# Fitting an antibody to a winged helix-turn-helix regulator

A tyrosine on one of the target's helices was the landmark of this site, with loops from both antibody chains gathered around it. The target was a winged helix-turn-helix transcriptional regulator from Haloarculaceae, and the binder was an antibody Fv.

Target sequence: MSVKQSSISSEWSYENIISLFRKSDEPVLTAPEVADVFGVSTQAANYRLKNLIDRGELKRKQVGGAAVVYWIPRT

Starting Fv: VH: EVQLQQSGVELVRAGSSVKMSCKASGYTFTDSTINWVKQRPGQGLEWIGYNNLDVGEIAYNEKFKGKTTLTVDKSSSTAYMQLRSLTSEDSAVYFCARTYPLGEVFGMDYWGQGTTLTVSS VL: DIQMTQIPSSLSASLGDRVSISCRASQDVKGLLNWYQQKPDGTIKLLIYFADKLHSGVPSRFSGSGSGTDYSLTISNLEQEDIATYFCQQLKSDPFTFGGGTKLEIK

Backbone model:
């Protein structure tokens, strides 16, 4: 997890979630990582991440049992 | 119409286990999360845990770890909760409730009717 | 765990009244707070999500407000069908704790 994630705005919003992906040192993030940055439950993070997927603003890939990674589409 | 139909009244002996069901209809079951909630008379509501079927995540309230196992049968759109090593403290009404991620609503938007569990000595 | 304190625990009111129920969290829940209605037959329905958003099919006489640690549910123009127990729930952190409930009765 990036050290700078704790200094990102904690306001729980779609705009700040996208900003987190753009500013992150890591190419992908997980729902627990998003949840930790914003101080919300993984369930709340899963809710908004799913909506961002449906809007086409993120993509995801399941990489294990419950392990799912998200990222901003390159084009 | 969204429906969660729970299994009927359970009367079981202390020390045994019980497995109750929550059958969903009227929506895409595998996009949802199924929560379980306990209500004892006079103690209000306690969140037990959830099974997020979209991503395959299960979470438990720490109080219920070791007591509770959440499973699902996707082919029958049915969620299950098993309670083990039953005591009188487990006598309660148990609800299932869905969280559905599409649209604007967040939280437990539709609830089952509840399953009443009575644990006898 | 985030403790949720509901006040009052019970409430007696007349038809047509305006009543309010308080829900306090032991820490900031970031507006991740819902209100539920449990009818006398035991059935539970979502009323309000995200502190102030009315769930589909819920009468407009129900409203929610608040932020941070302090939230309220208001029922204006109380009707017979509003006899129920009302619960708040925070969804900010697991365990997703409920308030102790407010039993509303008609006097």
């Amino acid at each position: 997890m990036s050290v700078k994630q704790s200094s990102i705005s904690s306001e729980w919003s779609y705009e700040n979630i996208i900003s987190l992906f753009r500013k992150s040192d890591e190419p992908v993030l997980t729902a627990p990582e998003v949840a930790d940055v914003f101080g919300v439950s993984t369930q709340a993070a899963n809710y908004r991440l799913k909506n961002l997927i449906d809007r086409g603003e993120l993509k995801r890939k399941q990489v294990g049992g419950a392990a799912v990674v998200y990222w901003i589409p390159r084009t | 119409e969204v429906q969660l139909q729970q299994s009927g009244v359970e009367l079981v002996r202390a020390g045994s286990s019980v497995k109750m069901s929550c059958k969903a209809s009227g929506y895409t079951f595998t996009d949802s999360t199924i929560n379980w909630v306990k209500q004892r008379p006079g103690q209000g509501l306690e969140w037990i845990g959830y099974n997020n079927l979209d991503v395959g995540e299960i979470a438990y309230n720490e109080k219920f770890k070791g007591k509770t196992t959440l499973t699902v049968d996707k082919s029958s759109s049915t969620a299950y909760m098993q309670l083990r090593s039953l005591t009188s403290e487990d006598s309660a009404v148990y609800f299932c409730a869905r969280t559905y991620p599409l649209g604007e609503v967040f939280g437990m938007d539709y609830w089952g009717q509840g399953t009443t569990l009575t644990v006898s000595s | 765990d985030i403790q949720m304190t509901q006040i009052p625990s019970s409430l007696s009111a007349s038809l047509g009244d305006r009543v309010s129920i308080s829900c306090r969290a032991s820490q900031d829940v970031k507006g991740l707070l819902n209100w539920y209605q449990q009818k006398p037959d035991g059935t539970i329905k979502l009323l309000i999500y995200f502190a102030d958003k009315l769930h589909s099919g819920v009468p407009s006489r129900f409203s929610g407000s608040g932020s941070g640690t302090d939230y309220s549910l208001t029922i204006s123009n109380l009707e017979q069908e509003d006899i129920a127990t009302y619960f708040c729930q925070q969804l900010k952190s697991d365990p997703f704790t409920f308030g102790g409930g407010t039993k509303l009765e008609i006097k």

Every verdict on binding came from a predicted interface score, and the structures too were computed rather than measured. Each variant was built on, and compared with, the best design so far, called the template. Numbering is sequential along each chain, with no antibody scheme applied.

## CDR-H2 and the target's strands

Heavy-chain V55Q + light-chain K30S was predicted to bind far worse than the starting template. Heavy-chain Val55 had rested against target Val68, on a strand, and light-chain Lys30 of CDR-L1 against target Gly39. The variant could not be placed reliably, so its contacts offered no explanation.

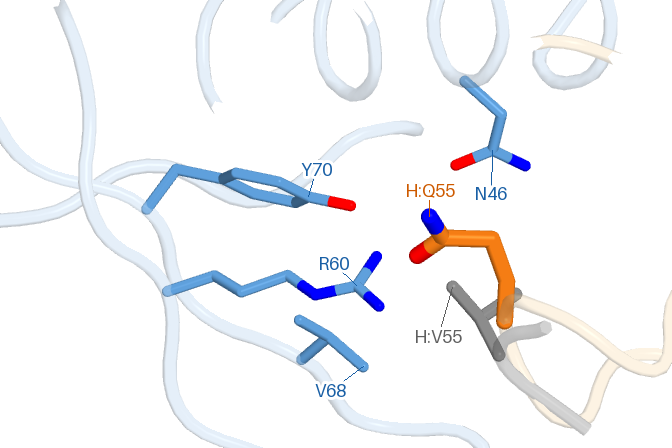
Heavy-chain V55Q, overlaid on the template's pose near target Asn46, Arg60, Val68 and Tyr70, with the old side chain gray, the new one orange and target residues blue. Throughout, dashed lines are the polar contacts of just the one model drawn; only those that persist from model to model count as bonds in the text.

Heavy-chain N35R + V55I was far inferior by the score. Heavy-chain Asn35 of CDR-H1 had only grazed target Gln43, and no dependable pose emerged after the change. A long, charged arginine may have crowded that spot, but the larger isoleucine facing target Val68 could also have been responsible.

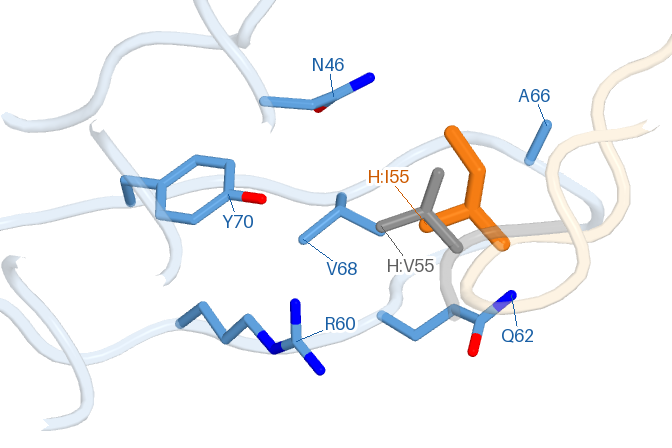
Heavy-chain V55I, overlaid on the template's pose near target Arg60, Gln62, Val68 and Tyr70.

## The CDR3 loops

Heavy-chain V105I + light-chain K92V was predicted to bind better and became the template. Where heavy-chain Val105 had brushed target Tyr47, the landmark tyrosine, isoleucine made a backbone hydrogen bond to it. Light-chain position 92 traded a hydrogen bond to the backbone of target Gly39 for nonpolar packing against target Val40, keeping its backbone pairing with target Ser41. Together these gains apparently outweighed a lost salt bridge between heavy-chain Asp54 and target Lys50.

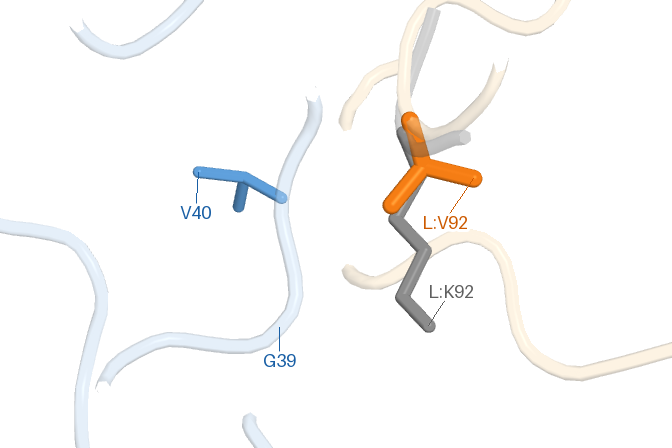
Light-chain K92V beside target Gly39 and Val40.

For heavy-chain E104D + light-chain F96L the predicted effect was positive, and both were carried forward. The shorter aspartate kept the salt bridge to target Arg48 but gave up packing against target Tyr14. Light-chain Phe96 had lain against target Ser41 and Gln43, whereas leucine hardly reached Gln43. These thinner contacts did not explain the gain.

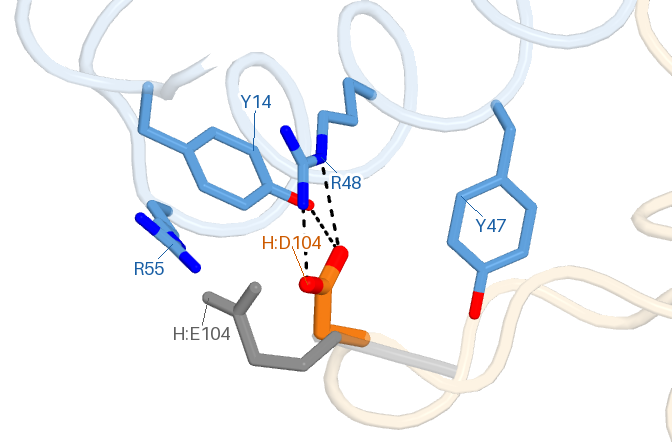
Heavy-chain E104D with target Tyr14, Tyr47, Arg48 and Arg55.

## Around target Gln43 and Val68

Heavy-chain N35T + light-chain L96T was predicted to be harmless but no help, so the template stayed. Both positions lost their faint contact with target Gln43, which suggested that it had mattered little. Elsewhere, CDR-H3 contacts with target Tyr47 shifted, and light-chain Leu32 left target Val40.

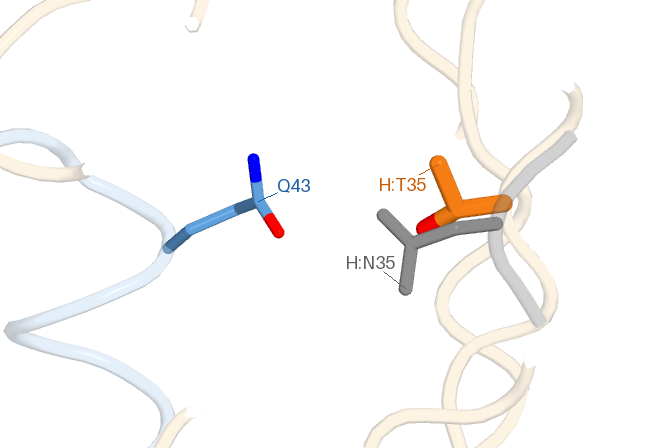
Heavy-chain N35T near target Gln43.

Heavy-chain V55T was predicted to be very harmful. Threonine still sat against target Val68 and even added a backbone hydrogen bond to target Gln62, although heavy-chain Tyr100 and Leu102 lost theirs to target Tyr47. Threonine has nearly valine's shape with a hydroxyl replacing one methyl, so a plausible cost was burying a polar group against a nonpolar neighbor.

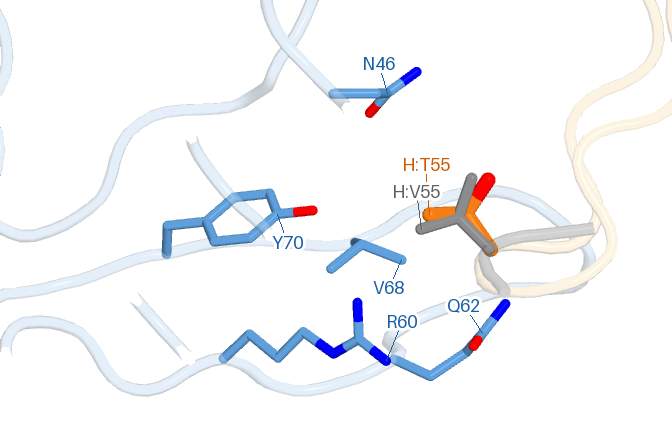
Heavy-chain V55T among target Asn46, Arg60, Gln62, Val68 and Tyr70.

## CDR-H3 along the helix

Heavy-chain D104F + I105F had a strongly negative predicted effect. The template had a salt bridge to target Arg48 and a backbone hydrogen bond to target Tyr47 at these positions, while the variant gave no trustworthy pose. Losing the charge or forcing in adjacent rings could have disrupted the loop.

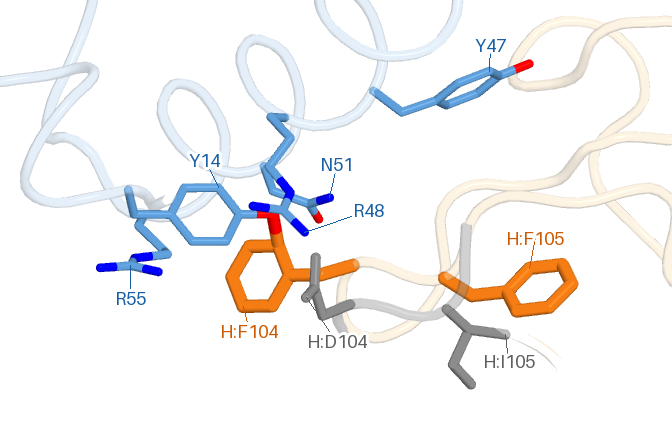
Heavy-chain D104F + I105F with target Tyr14, Tyr47, Arg48, Asn51 and Arg55.

Heavy-chain P101L was superior by the score and became the template. Proline had leaned on target Lys50; leucine covered both Lys50 and Tyr47 and made a backbone hydrogen bond to target Asn51. Next door, heavy-chain Leu102 settled against target Lys50, Asn51 and Asp54, though some other loop contacts with target Tyr47 disappeared. A larger nonpolar side chain and a backbone freed from proline's ring probably let the loop follow the helix more closely.

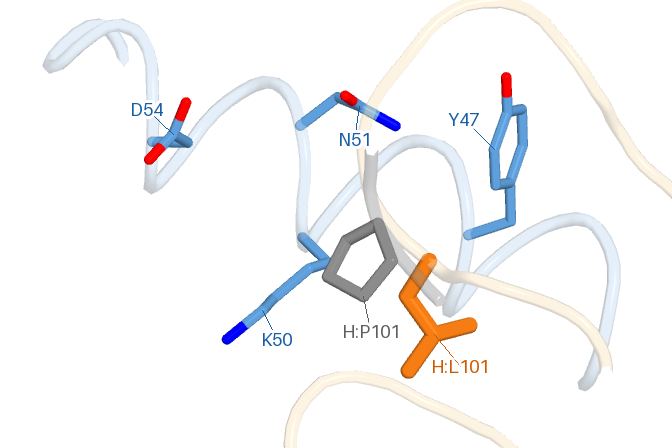
Heavy-chain P101L beside target Tyr47, Lys50, Asn51 and Asp54.

With heavy-chain G103D + D104N, the Fv was predicted to bind far worse. Heavy-chain Gly103 had made backbone hydrogen bonds to target Tyr47 and Asn51, while heavy-chain Asp104 by now only skimmed Tyr47. Both new residues hydrogen-bonded to that tyrosine, but target Asn51 lost its bond to position 103 and its packing with heavy-chain Leu102. A side chain replacing glycine may have displaced the loop, though the neighboring substitution could have contributed.

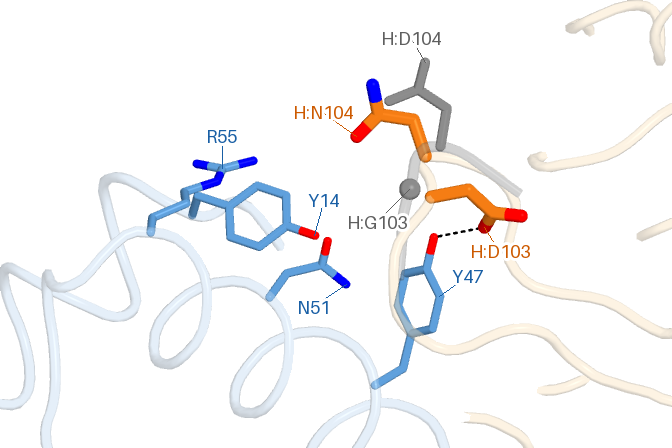
Heavy-chain G103D + D104N with target Tyr14, Tyr47, Asn51 and Arg55.

Heavy-chain L102H + light-chain S93V was predicted to be harmful. Histidine stayed against target Lys50 and Asp54 and hydrogen-bonded to the latter, but no longer covered target Asn51. Light-chain position 93 remained marginal, while light-chain Leu32 lost target Val40 and light-chain Leu91 lost its backbone bond to target Ser41. The new polar contact apparently did not repay these losses.

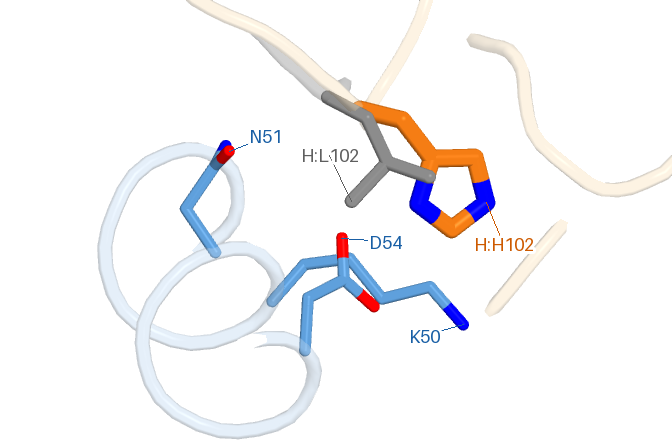
Heavy-chain L102H beside target Lys50, Asn51 and Asp54.

## Facing target Gln43 and Asn46

By the score, heavy-chain N52Q + light-chain F50N was far inferior. The longer glutamine in CDR-H2 pressed against target Asn46, which asparagine had scarcely reached, while light-chain position 50 lost its glancing contacts with target Ile8, Tyr47 and Arg48. Heavy-chain Asp54 also lost its packing and salt bridge with target Lys50, present again in this template, and heavy-chain Leu101 left target Tyr47. Those indirect losses may have been the larger cost.

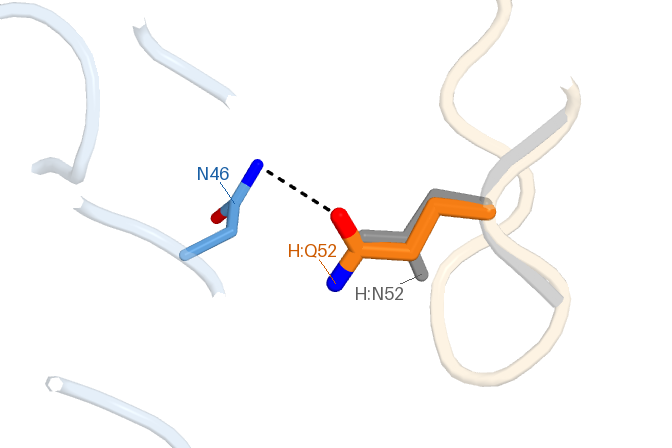
Heavy-chain N52Q next to target Asn46.

The predicted effect of heavy-chain N35Y + light-chain L96Y was negative. Both positions had been marginal, but now the heavy-chain tyrosine hydrogen-bonded to target Gln43 and the light-chain one lay against target Ser41. Heavy-chain Thr33 and Asn52 also gained bonds to target Gln43. The added contacts left the decline unexplained.

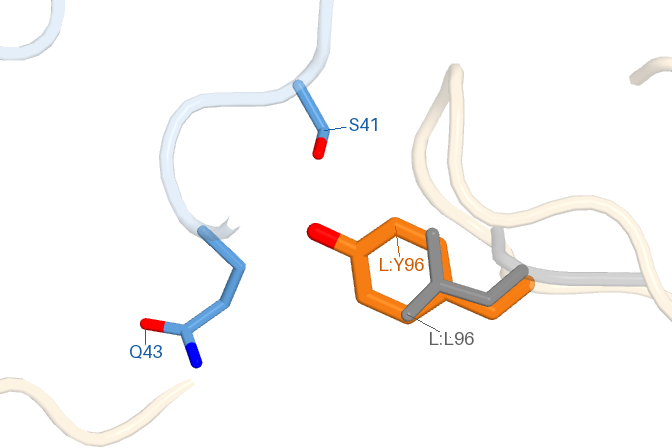
Light-chain L96Y near target Ser41 and Gln43.

Heavy-chain N52E was predicted to bind worse. Glutamate touched target Asn46 as lightly as asparagine had, but heavy-chain Leu101 came off target Tyr47, and light-chain Leu32 and Leu91 lost their contacts with target Val40 and Ser41. A longer side chain with an unpaired charge may have shifted the whole Fv.

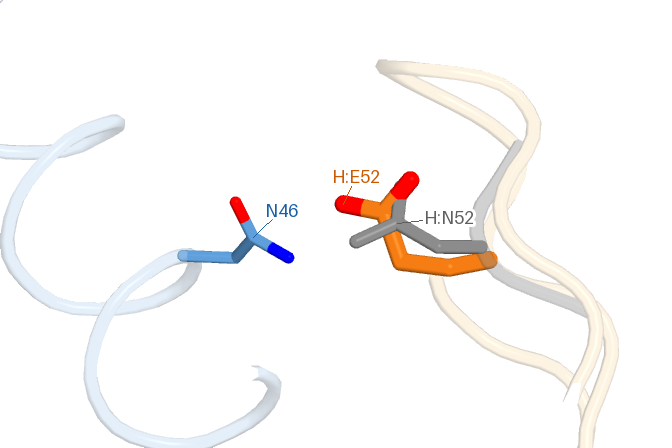
Heavy-chain N52E next to target Asn46.

Heavy-chain N52R + I105F was predicted to be severely harmful. The old residues had brushed target Asn46 and made a backbone bond to target Tyr47, but the new pose was too uncertain to read. Both variants with heavy-chain Phe105 ended this way, which cast suspicion on the ring, although it was never tested alone.

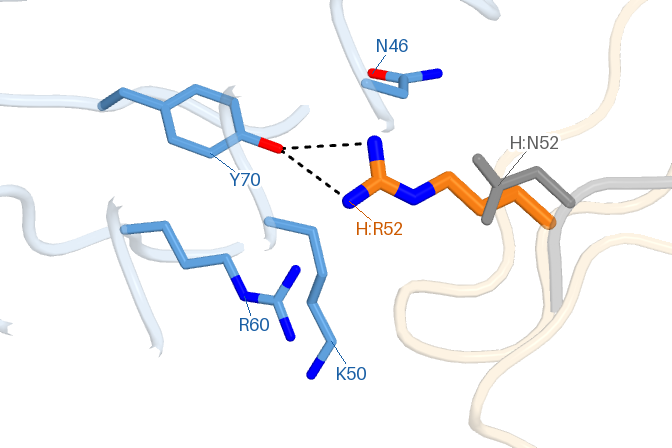
Heavy-chain N52R among target Asn46, Lys50, Arg60 and Tyr70.

## CDR-L2 and the CDR-H3 turn

Light-chain F50H + K53H was predicted to bind about as well as the template, which was retained. Histidine at position 50 kept only a faint contact with target Arg48, and position 53 had no stable partner before or after. Contacts with target Val40, Ser41 and Asn51 were lost elsewhere at no evident cost, a warning against blaming those losses alone in other variants.

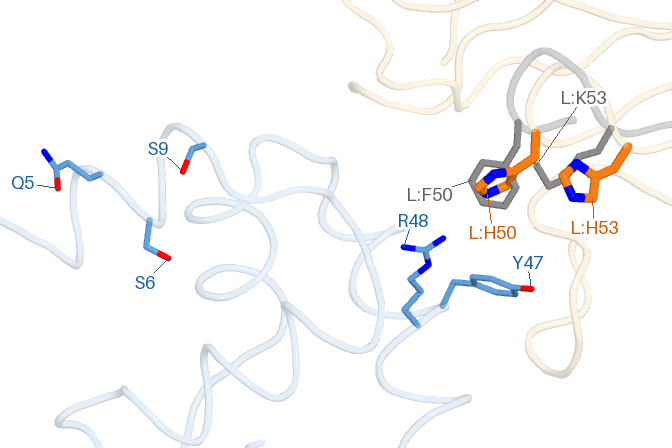
Light-chain F50H + K53H with target Gln5, Ser6, Ser9, Tyr47 and Arg48.

For heavy-chain G103K, the predicted effect was strongly negative. Lysine kept the backbone bond to target Tyr47 but, like aspartate earlier, lost the one to target Asn51. Heavy-chain Asp104 gained a bond to target Tyr47, and the losses elsewhere matched those of the preceding, neutral variant. That pointed to position 103 itself, where glycine's small size and flexibility probably allowed a close approach to the helix.

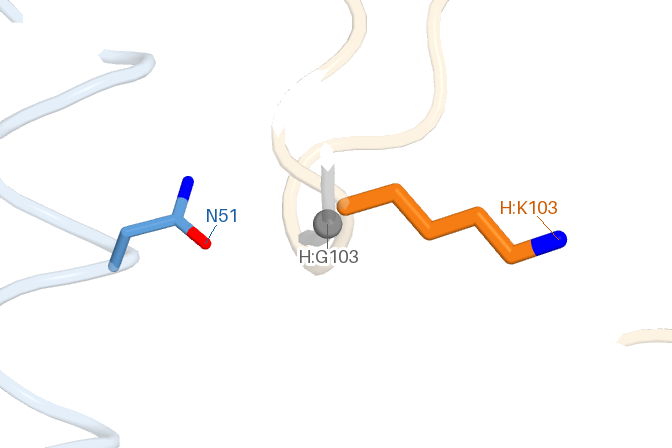
Heavy-chain G103K beside target Asn51.

## The interface as a whole

The best design carried heavy-chain P101L + E104D + V105I and light-chain K92V + F96L. It had a confidently modelled interface and was predicted to bind far better than the start.

Final Fv: VH: EVQLQQSGVELVRAGSSVKMSCKASGYTFTDSTINWVKQRPGQGLEWIGYNNLDVGEIAYNEKFKGKTTLTVDKSSSTAYMQLRSLTSEDSAVYFCARTYLLGDIFGMDYWGQGTTLTVSS VL: DIQMTQIPSSLSASLGDRVSISCRASQDVKGLLNWYQQKPDGTIKLLIYFADKLHSGVPSRFSGSGSGTDYSLTISNLEQEDIATYFCQQLVSDPLTFGGGTKLEIK

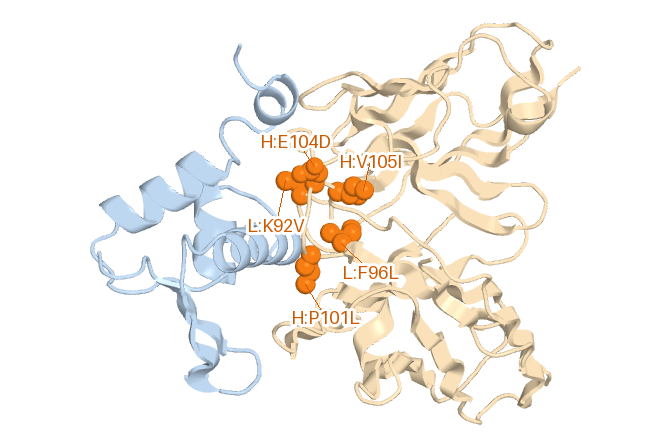
The final complex, with the target pale blue, the binder pale orange and side chains that differ from the start as orange spheres.

The predictions favored a largely nonpolar CDR-H3 that hydrogen-bonded to the helix through its backbone. Heavy-chain Leu101, Leu102 and Phe106 covered the helix face from target Gln43 to Asp54, while heavy-chain Gly103 and Ile105 bonded to target Tyr47. Leucine at position 101 was the only gain shown in isolation.

On one flank, the models favored nonpolar heavy-chain Val55 against target Val68 and a small, neutral heavy-chain Asn52. They also retained heavy-chain Asp54 paired with target Lys50 and Arg60, though that acid was never varied. On the other flank, light-chain Leu32 and Val92 supplied nonpolar cover for target Val40, and the CDR-L3 backbone held target Ser41.

In the heavy chain, the predictions argued against polar residues at 55, charged replacements for Gly103 and longer side chains at 52. With evidence only from paired substitutions, they also disfavored bulk at 35 and an aromatic ring at 105. Extra hydrogen bonds alone were a poor guide, since several variants gained them and were still predicted to bind worse.